Substitutions in a minibinder modeled against an HNH domain-containing protein

The target was an HNH domain-containing protein from Gammaproteobacteria, possibly a single domain of it. Its binding site combined an aromatic patch, a basic stretch and the C-terminal end of the chain. All structures were computed, and each outcome was predicted from a modeled interface, not measured.

Target sequence: MTTYERNQKYRNQAIAIHGDSCKACGFNFGEYYGEYAEGFIHIHHSVPVSTYEEPRALNPEVDLVPLCANCHSIVHRRKDKTLSVDELKTMIQSASGDV

Starting minibinder, 94 residues: SLAEYIEIQAEAAAEARKKAGVSVKEYIDFLKKIQENPELFDAVMELVRERDGKPRDKPGVSPDTPPEEYPKEILAFLFIIHPKTMKEKIKERQ

Predicted starting complex, target first:
Amino acid sequence: MTTYERNQKYRNQAIAIHGDSCKACGFNFGEYYGEYAEGFIHIHHSVPVSTYEEPRALNPEVDLVPLCANCHSIVHRRKDKTLSVDELKTMIQSASGDV
Amino acid sequence: SLAEYIEIQAEAAAEARKKAGVSVKEYIDFLKKIQENPELFDAVMELVRERDGKPRDKPGVSPDTPPEEYPKEILAFLFIIHPKTMKEKIKERQ
């Protein structure tokens, strides 16, 4: 199994588990943009993938999280810090209460 | 409510996309490219960070005109994710 095929497997599993709505804000590209965008979502790695010896298996339920483009850009906005999804959800909950 | 937040985000994104002259298809294609190409995503994020690193209150800084050489899809993305974009749309609803 190639690296590409393994990554597609994990992506498909993450979507089957979590759906294709943003975990932080709930945005869904297919619902808003229609059929052309159906199924489009970024799958974010909650834990850095580079640091551990193989073969540590990814667990798609806990290691992978769908994020929309806005939320994905926000978690990586700083080069020196990646925000946690929980931090981002808290920020969004506060902002959504304002409207 | 979260539903209103999502609606505002969608309106702001549509407004920014239209100002840059980018269709829905072109924008979704751009997002797919940065998802599939981590080096491109990193390059775009460096542009975001460079913009954010400029002094906000200094006289003579022109934040309203991005570098004119950026592709239109990058311009749309930069406006959509700008923190002021959401703040301004939220204020319009209040």
């Amino acid at each position: 199994m190639t690296t590409y095929e393994r990554n597609q497997k994990y992506r498909n599993q993450a979507i089957a588990i979590h759906g294709d709505s943003c975990k932080a804000c709930g945005f869904n590209f297919g619902e808003y943009y229609g059929e052309y965008a159906e199924g489009f979502i970024h799958i974010h790695h909650s834990v850095p993938v580079s640091t551990y010896e193989e073969p540590r298996a990814l667990n798609p339920e806990v290691d992978l999280v769908p994020l929309c483009a806005n939320c994905h850009s926000i978690v990586h906005r700083r080069k020196d810090k990646t925000l946690s999804v929980d931090e981002l959800k808290t920020m969004i909950q506060s902002a959504s209460g304002d409207v | 409510s979260l539903a209103e937040y999502i609606e505002i985000q969608a309106e702001a994104a549509a407004e920014a996309r239209k100002k840059a002259g980018v269709s829905v298809k072109e924008y979704i294609d751009f997002l797919k490219k940065i998802q599939e190409n981590p080096e491109l995503f990193d390059a775009v994020m460096e542009l975001v960070r460079e913009r954010d690193g400029k002094p906000r209150d200094k006289p003579g800084v022109s934040p309203d005109t991005p570098p004119e050489e950026y592709p239109k899809e990058i311009l749309a993305f930069l406006f959509i994710i700008h923190p002021k974009t959401m703040k301004e749309k939220i204020k319009e609803r209040q």

Binder helix 1 ran past target C25, Y32, N70 and the C-terminal residues I92 to V99. Helix 2 covered the target's aromatic F29, Y33, Y36 and F40, while helices 3 and 4 met target N70 to K79, including the basic R77. Each round modified the best design so far, called the incumbent, and was compared with it.

Round 1 tested I6Q+Q35E+F79Y, and predicted binding was about the same, so the starting design stayed. Binder Q6 kept the isoleucine's packing on target C25 and G26, reached F27 and hydrogen-bonded to the C25 backbone. Binder E35 left target F40 for H42 packing and a salt bridge with R11, while binder Y79 found no lasting partner. These new polar contacts brought no evident net benefit.

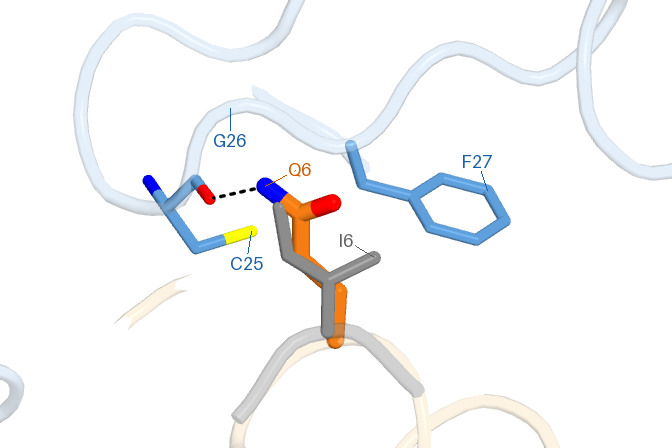
I6Q near target C25, G26 and F27, with the old side chain gray, the new one orange and target residues blue. Each close-up shows one of several predicted models, with close polar atoms joined by dashes; the description keeps to bonds found in a majority of the models.

In round 2, I6Q+P83D had a positive predicted effect and gave a new incumbent. Binder Q6 exchanged packing on target C25 and G26 for a hydrogen bond to the C25 backbone. Where proline had rested against target R77, binder D83 formed a salt bridge. Pairing an acid with that arginine may have helped in this background, although neither substitution was tested alone.

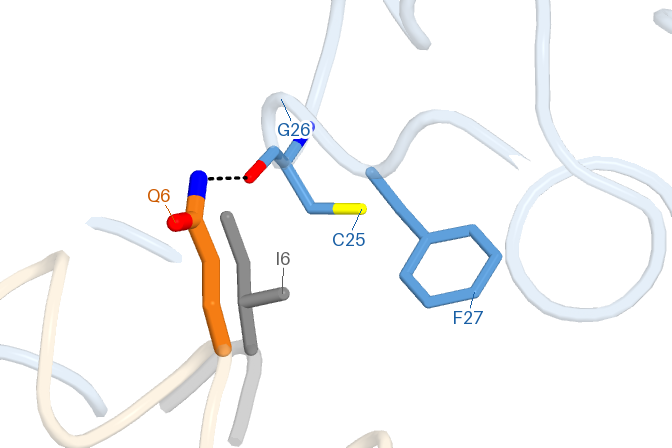
I6Q beside target C25, G26 and F27.

Q9I+M45H, in round 3, was predicted to weaken binding greatly. Binder Q9 had lain against target F27, and M45 against target S73 and R77. The variant could not be placed reliably, so its contacts were unknown. A branched isoleucine or a rigid histidine ring may have fitted poorly where a flexible chain had been.

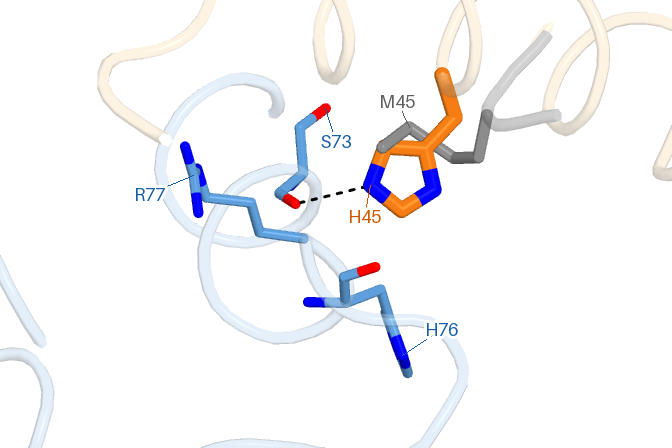
M45H with target S73, H76 and R77.

Round 4 introduced Y27A+I28V, and predicted affinity decreased sharply. Binder Y27 had touched target Y33, and I28 had nestled among target F29, Y33, Y36 and A37. No dependable binding arrangement emerged. Both substitutions removed side-chain bulk from helix 2, which plausibly left the aromatic patch poorly covered.

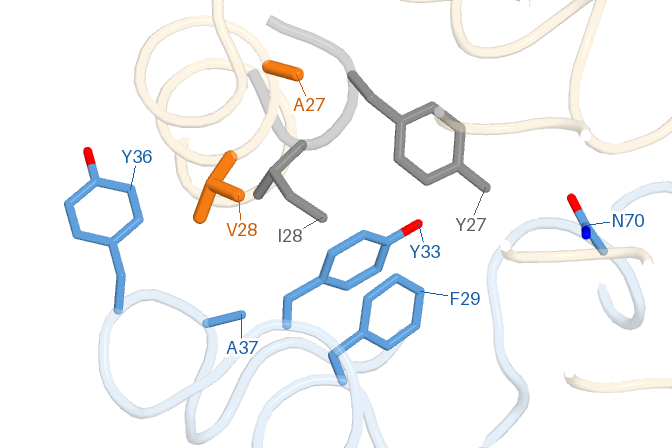
Y27A+I28V with target F29, Y33, Y36, A37 and N70.

With D29Y+R93H in round 5, predicted binding was essentially unchanged, and the incumbent stood. Binder Y29 lost the aspartate's hydrogen bond and packing with target Y36, while H93 touched target V99 as the arginine had. The bond to target Y36 therefore appeared dispensable.

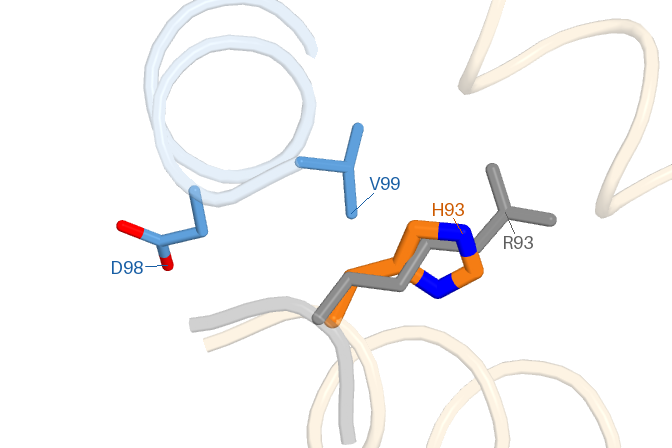
R93H next to target D98 and V99.

The predicted effect of Q35N+R93Q in round 6 was negative. The shorter binder N35 still reached target F40 and hydrogen-bonded to H42. Binder Q93, however, let go of target V99, as did binder S1 and I8. A looser hold on the target's C-terminus may have outweighed the new bond.

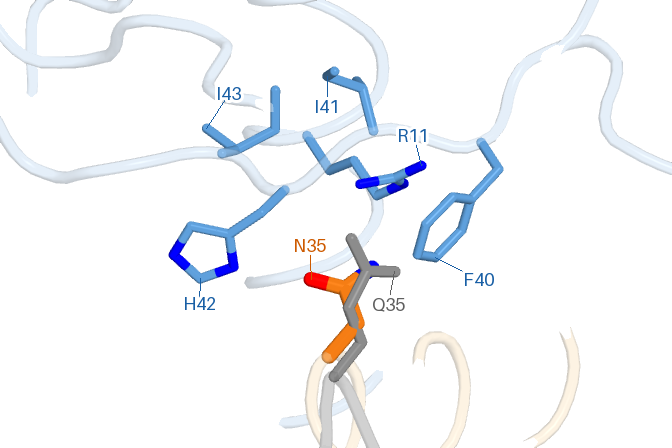
Q35N among target R11, F40, I41, H42 and I43.

Round 7 combined M45V+I90W, and predicted binding was much weaker. Binder V45 touched target H76 in place of S73 and R77, which the longer methionine had reached. The bulky binder W90 left target V99 to lie on A95 and S96, hydrogen-bonding to the A95 backbone, and helix 1 lost contacts nearby. Either reduced reach in helix 3 or crowding at the target's C-terminus could have been responsible.

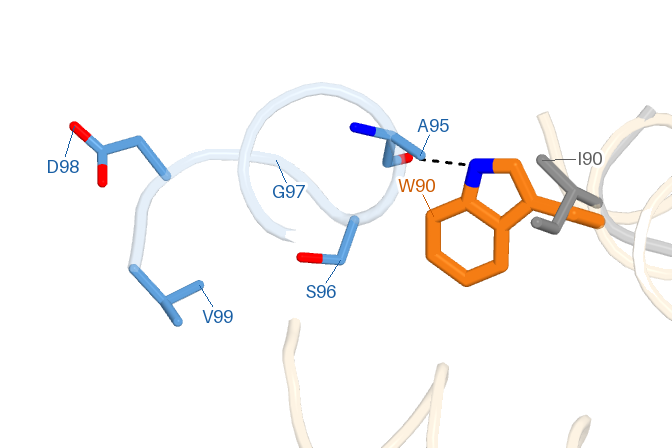
I90W alongside target A95 to V99.

In round 8, I8F+D83N greatly decreased predicted affinity. Binder F8 did not keep the isoleucine's contact with target V99, and the neutral N83 lost the salt bridge to target R77. The binder also shifted on the target, bringing its F77 and I81 against target S73. The larger ring may have prompted that movement, but its effect could not be separated from the loss of charge.

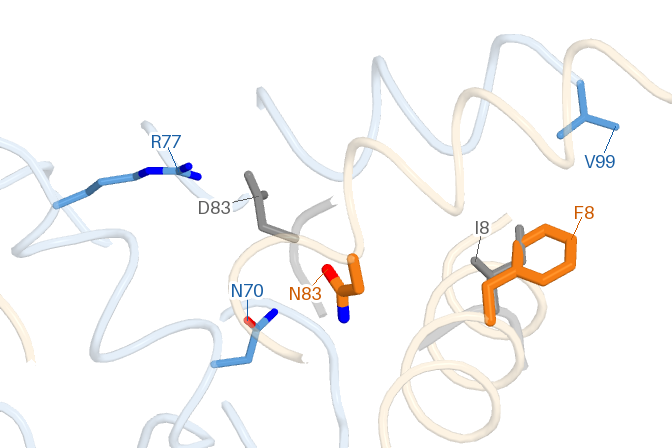
I8F+D83N with target N70, R77 and V99.

L2Y+R49L followed in round 9 and was predicted to weaken binding. Binder L2 had only grazed the target, whereas Y2 packed against target I92 and Q93 and hydrogen-bonded to the latter. Binder L49 still touched target R77 and K79, but its hydrocarbon side chain could not reproduce the arginine's hydrogen bonds to the target backbone at H76 and R77. That loss may have exceeded any gain from the tyrosine.

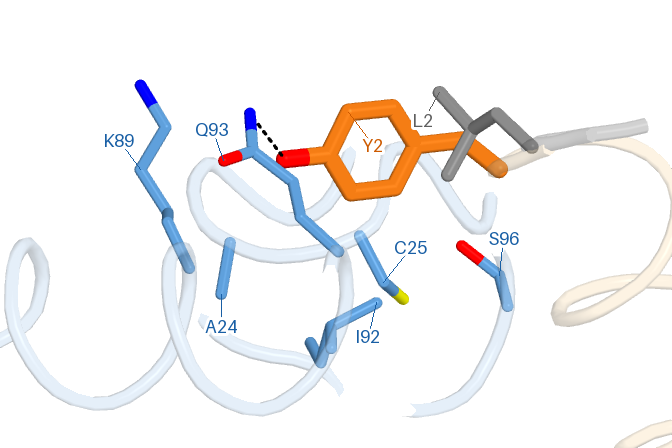
L2Y near target C25, I92, Q93 and S96.

Round 10 tested A10G+I28T+F79L, with a strongly negative predicted effect. In the incumbent, A10 had met target Y32, I28 the aromatic patch, and F79 target A69 and S73. The variant's placement was too uncertain to interpret. Each replacement was smaller, glycine tends to destabilize helices, and threonine adds polarity, so several causes were plausible.

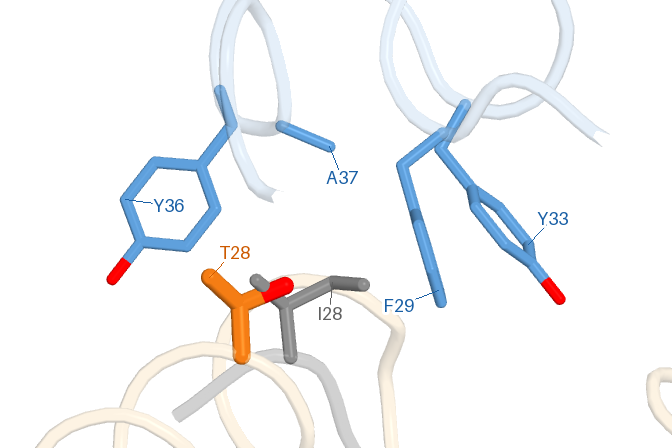
I28T overlaid on the incumbent's pose, with target F29, Y33, Y36 and A37.

For L31F+V48E in round 11, predicted binding was far weaker. Binder L31 had fitted between target F29, F40 and A69, and V48 had leaned on target R77. The model settled on no trustworthy complex. Phenylalanine may have overfilled the leucine's niche, or glutamate may have been unsuited to a nonpolar packing position despite the nearby arginine.

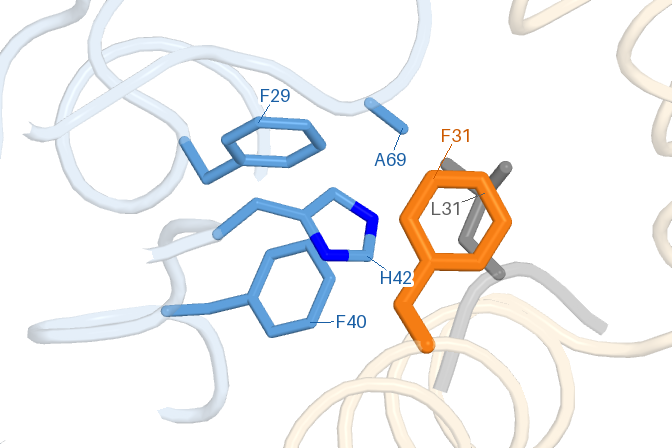
L31F among target F29, F40, H42 and A69.

Round 12 brought I28K+F79K, and predicted affinity decreased steeply. Lysines replaced the hydrophobic side chains that had faced the target's aromatic patch and its A69 and S73, and no reliable bound position was found. Burying charge was a likely cost. Every variant that altered binder I28 had now fared badly, though always alongside other substitutions.

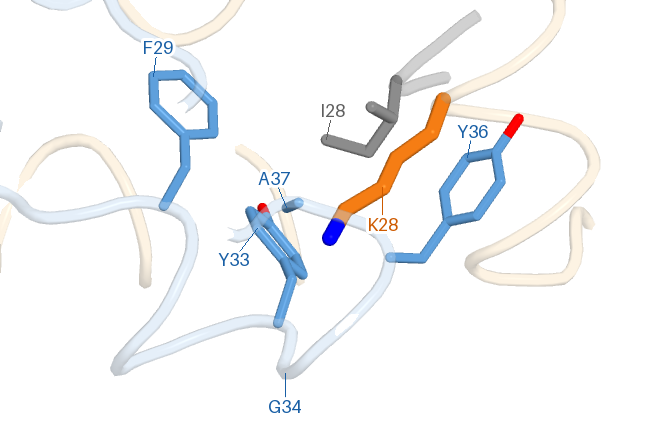
I28K overlaid on the incumbent's pose, with target F29, Y33, G34, Y36 and A37.

Y5F+R17M, in round 13, had a roughly neutral predicted effect and was not retained. Lacking the hydroxyl, binder F5 stayed on target C25 and I92 but lost A95 and S96. Binder M17 packed against target Y33, to which the arginine had hydrogen-bonded. The two changes may each have been minor, or may have offset one another.

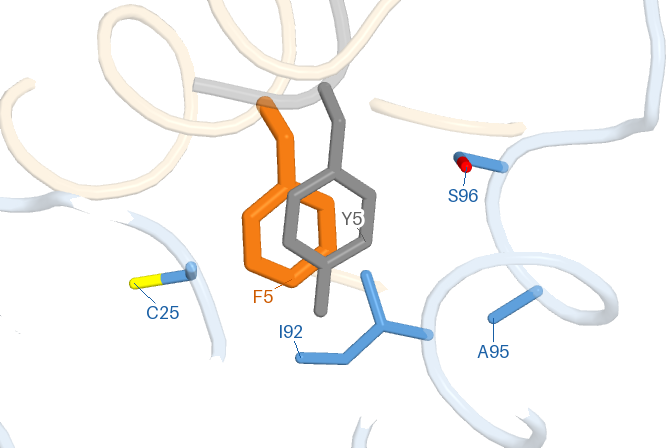
Y5F with target C25, I92, A95 and S96.

In round 14, Q35E+G60N+H82Q increased predicted affinity, and the variant became the incumbent. Binder E35 traded target F40 for a salt bridge with R11, packing on H42 and a hydrogen bond to the I43 backbone. Binder Q82 stayed against target N70 without the histidine's hydrogen bond, and binder loop position 60 had no persistent contact before or after. The carboxylate, suited to both an arginine and a backbone amide, seemed the likeliest contributor. It was not isolated, however, and had accompanied no gain in round 1, where the bond to target I43 was absent.

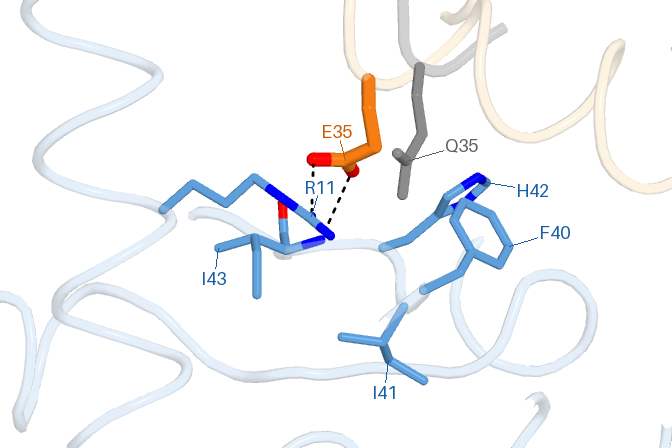
Q35E among target R11, F40, I41, H42 and I43.

Round 15 paired R17M+F79Y; predicted binding was stronger, and both were carried forward. Binder M17 again replaced a hydrogen bond to target Y33 with packing, which suits methionine and an aromatic ring. Binder Y79 touched target S73, as the phenylalanine had. Elsewhere, binder Y5 and M86 gained contacts with target N70, and E35 hydrogen-bonded to target H42. Each substitution had appeared in a neutral round, so the benefit may have depended on their combination or on the new background.

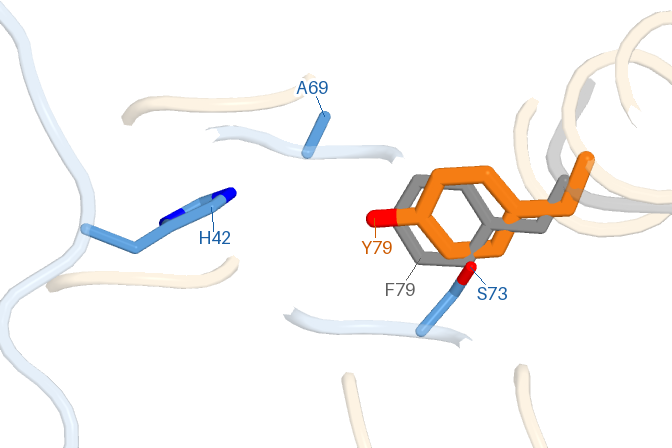
F79Y near target H42, A69 and S73.

E4I+D83S left predicted affinity about level in round 16, and the incumbent was kept. Binder I4 lost the glutamate's contact with target V99, S83 lost the salt bridge to target R77, and helix 1 gave up further contacts with target A95 and V99. The contacts did not explain this tolerance. It suggested that binder D83 was not essential here, and that lost charge need not have caused the decline in round 8.

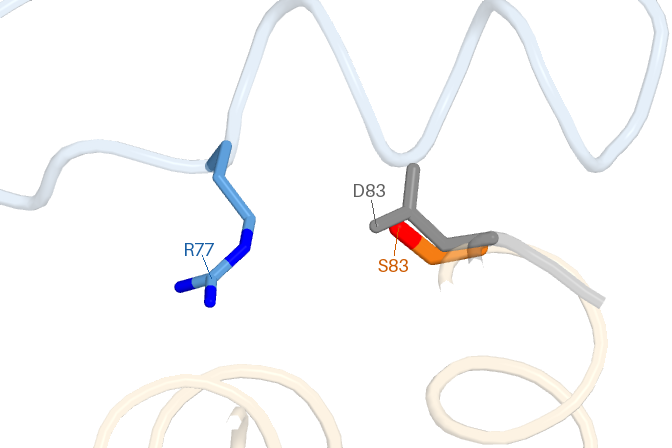
D83S beside target R77.

Round 17 examined R49Q+I90M, for which the predicted effect was negative. Binder Q49 preserved the backbone hydrogen bonds to target H76 and R77, while M90 moved from target V99 to A95 and S96, much as tryptophan had. Binder S1 and E4 also lost target V99. Disturbance near the target's C-terminus was one possible cause, but similar losses had been tolerated in round 16, and binder R49 may have offered more than its hydrogen bonds.

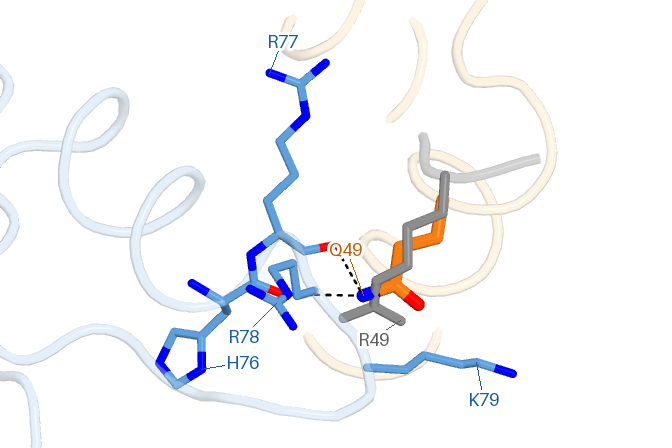
R49Q with target H76, R77, R78 and K79.

In round 18, A13R+V48E was predicted to weaken binding severely. Binder A13 had scarcely reached target Y33, whereas R13 hydrogen-bonded to it and lay against target F27. Binder E48 only brushed target R77, losing the valine's packing without forming a salt bridge. Because V48E also featured in round 11, it was the more likely liability.

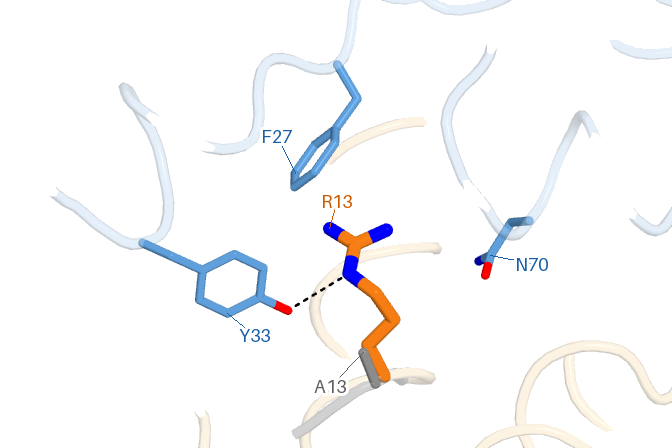
A13R near target F27, Y33 and N70.

Round 19 tested E35G+I90A, and predicted binding was much weaker. Binder G35 lost the glutamate's links to target R11 and I43 and kept only a marginal contact with H42. Binder A90 no longer reached target V99. Loss of the polar network, a less stable helix 2 and reduced hydrophobic packing could all have contributed.

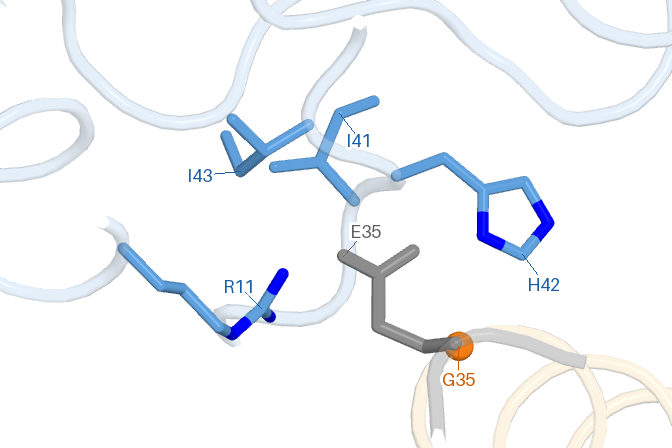
E35G with target R11, I41, H42 and I43.

The best design overall came from round 15 and carried I6Q+R17M+Q35E+G60N+F79Y+H82Q+P83D. Its predicted binding was far stronger than that of the starting design, and its interface was modeled with confidence.

Final sequence: SLAEYQEIQAEAAAEAMKKAGVSVKEYIDFLKKIEENPELFDAVMELVRERDGKPRDKPNVSPDTPPEEYPKEILAFLYIIQDKTMKEKIKERQ

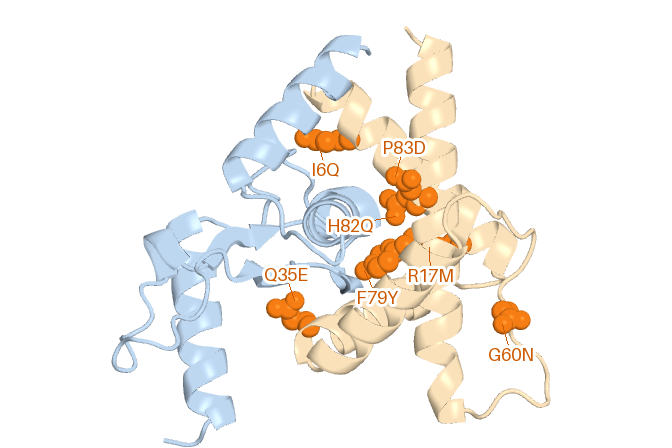
The whole final complex, with the target pale blue, the binder pale orange and side chains that differ from the start as orange spheres.

Taken together, the predictions favored a closely fitted hydrophobic center bordered by specific polar contacts, although no substitution was tested singly. On the target's aromatic patch, they favored medium-sized aliphatic side chains at binder I28 and L31, flanked by A10, M17 and Y27. At its edge, the preferred designs had binder E35 linking target R11, H42 and I43, and binder Q6 bonding to the backbone of target C25. Along target S73 to K79, they had a flexible methionine at binder position 45, a nonpolar valine at 48, arginine at 49 and an aromatic ring at 79. Isoleucines at binder positions 8 and 90 suited target V99, whereas binder D29 and D83 could each be replaced in one setting without a net predicted cost.

The predictions disfavored variants that shrank binder position 28 or made it polar, enlarged 8 or 31, removed the side chain at 35, placed glutamate at 48, or replaced M45, R49 or I90. An added hydrogen bond or salt bridge did not by itself signal stronger predicted binding, particularly when packing was lost elsewhere.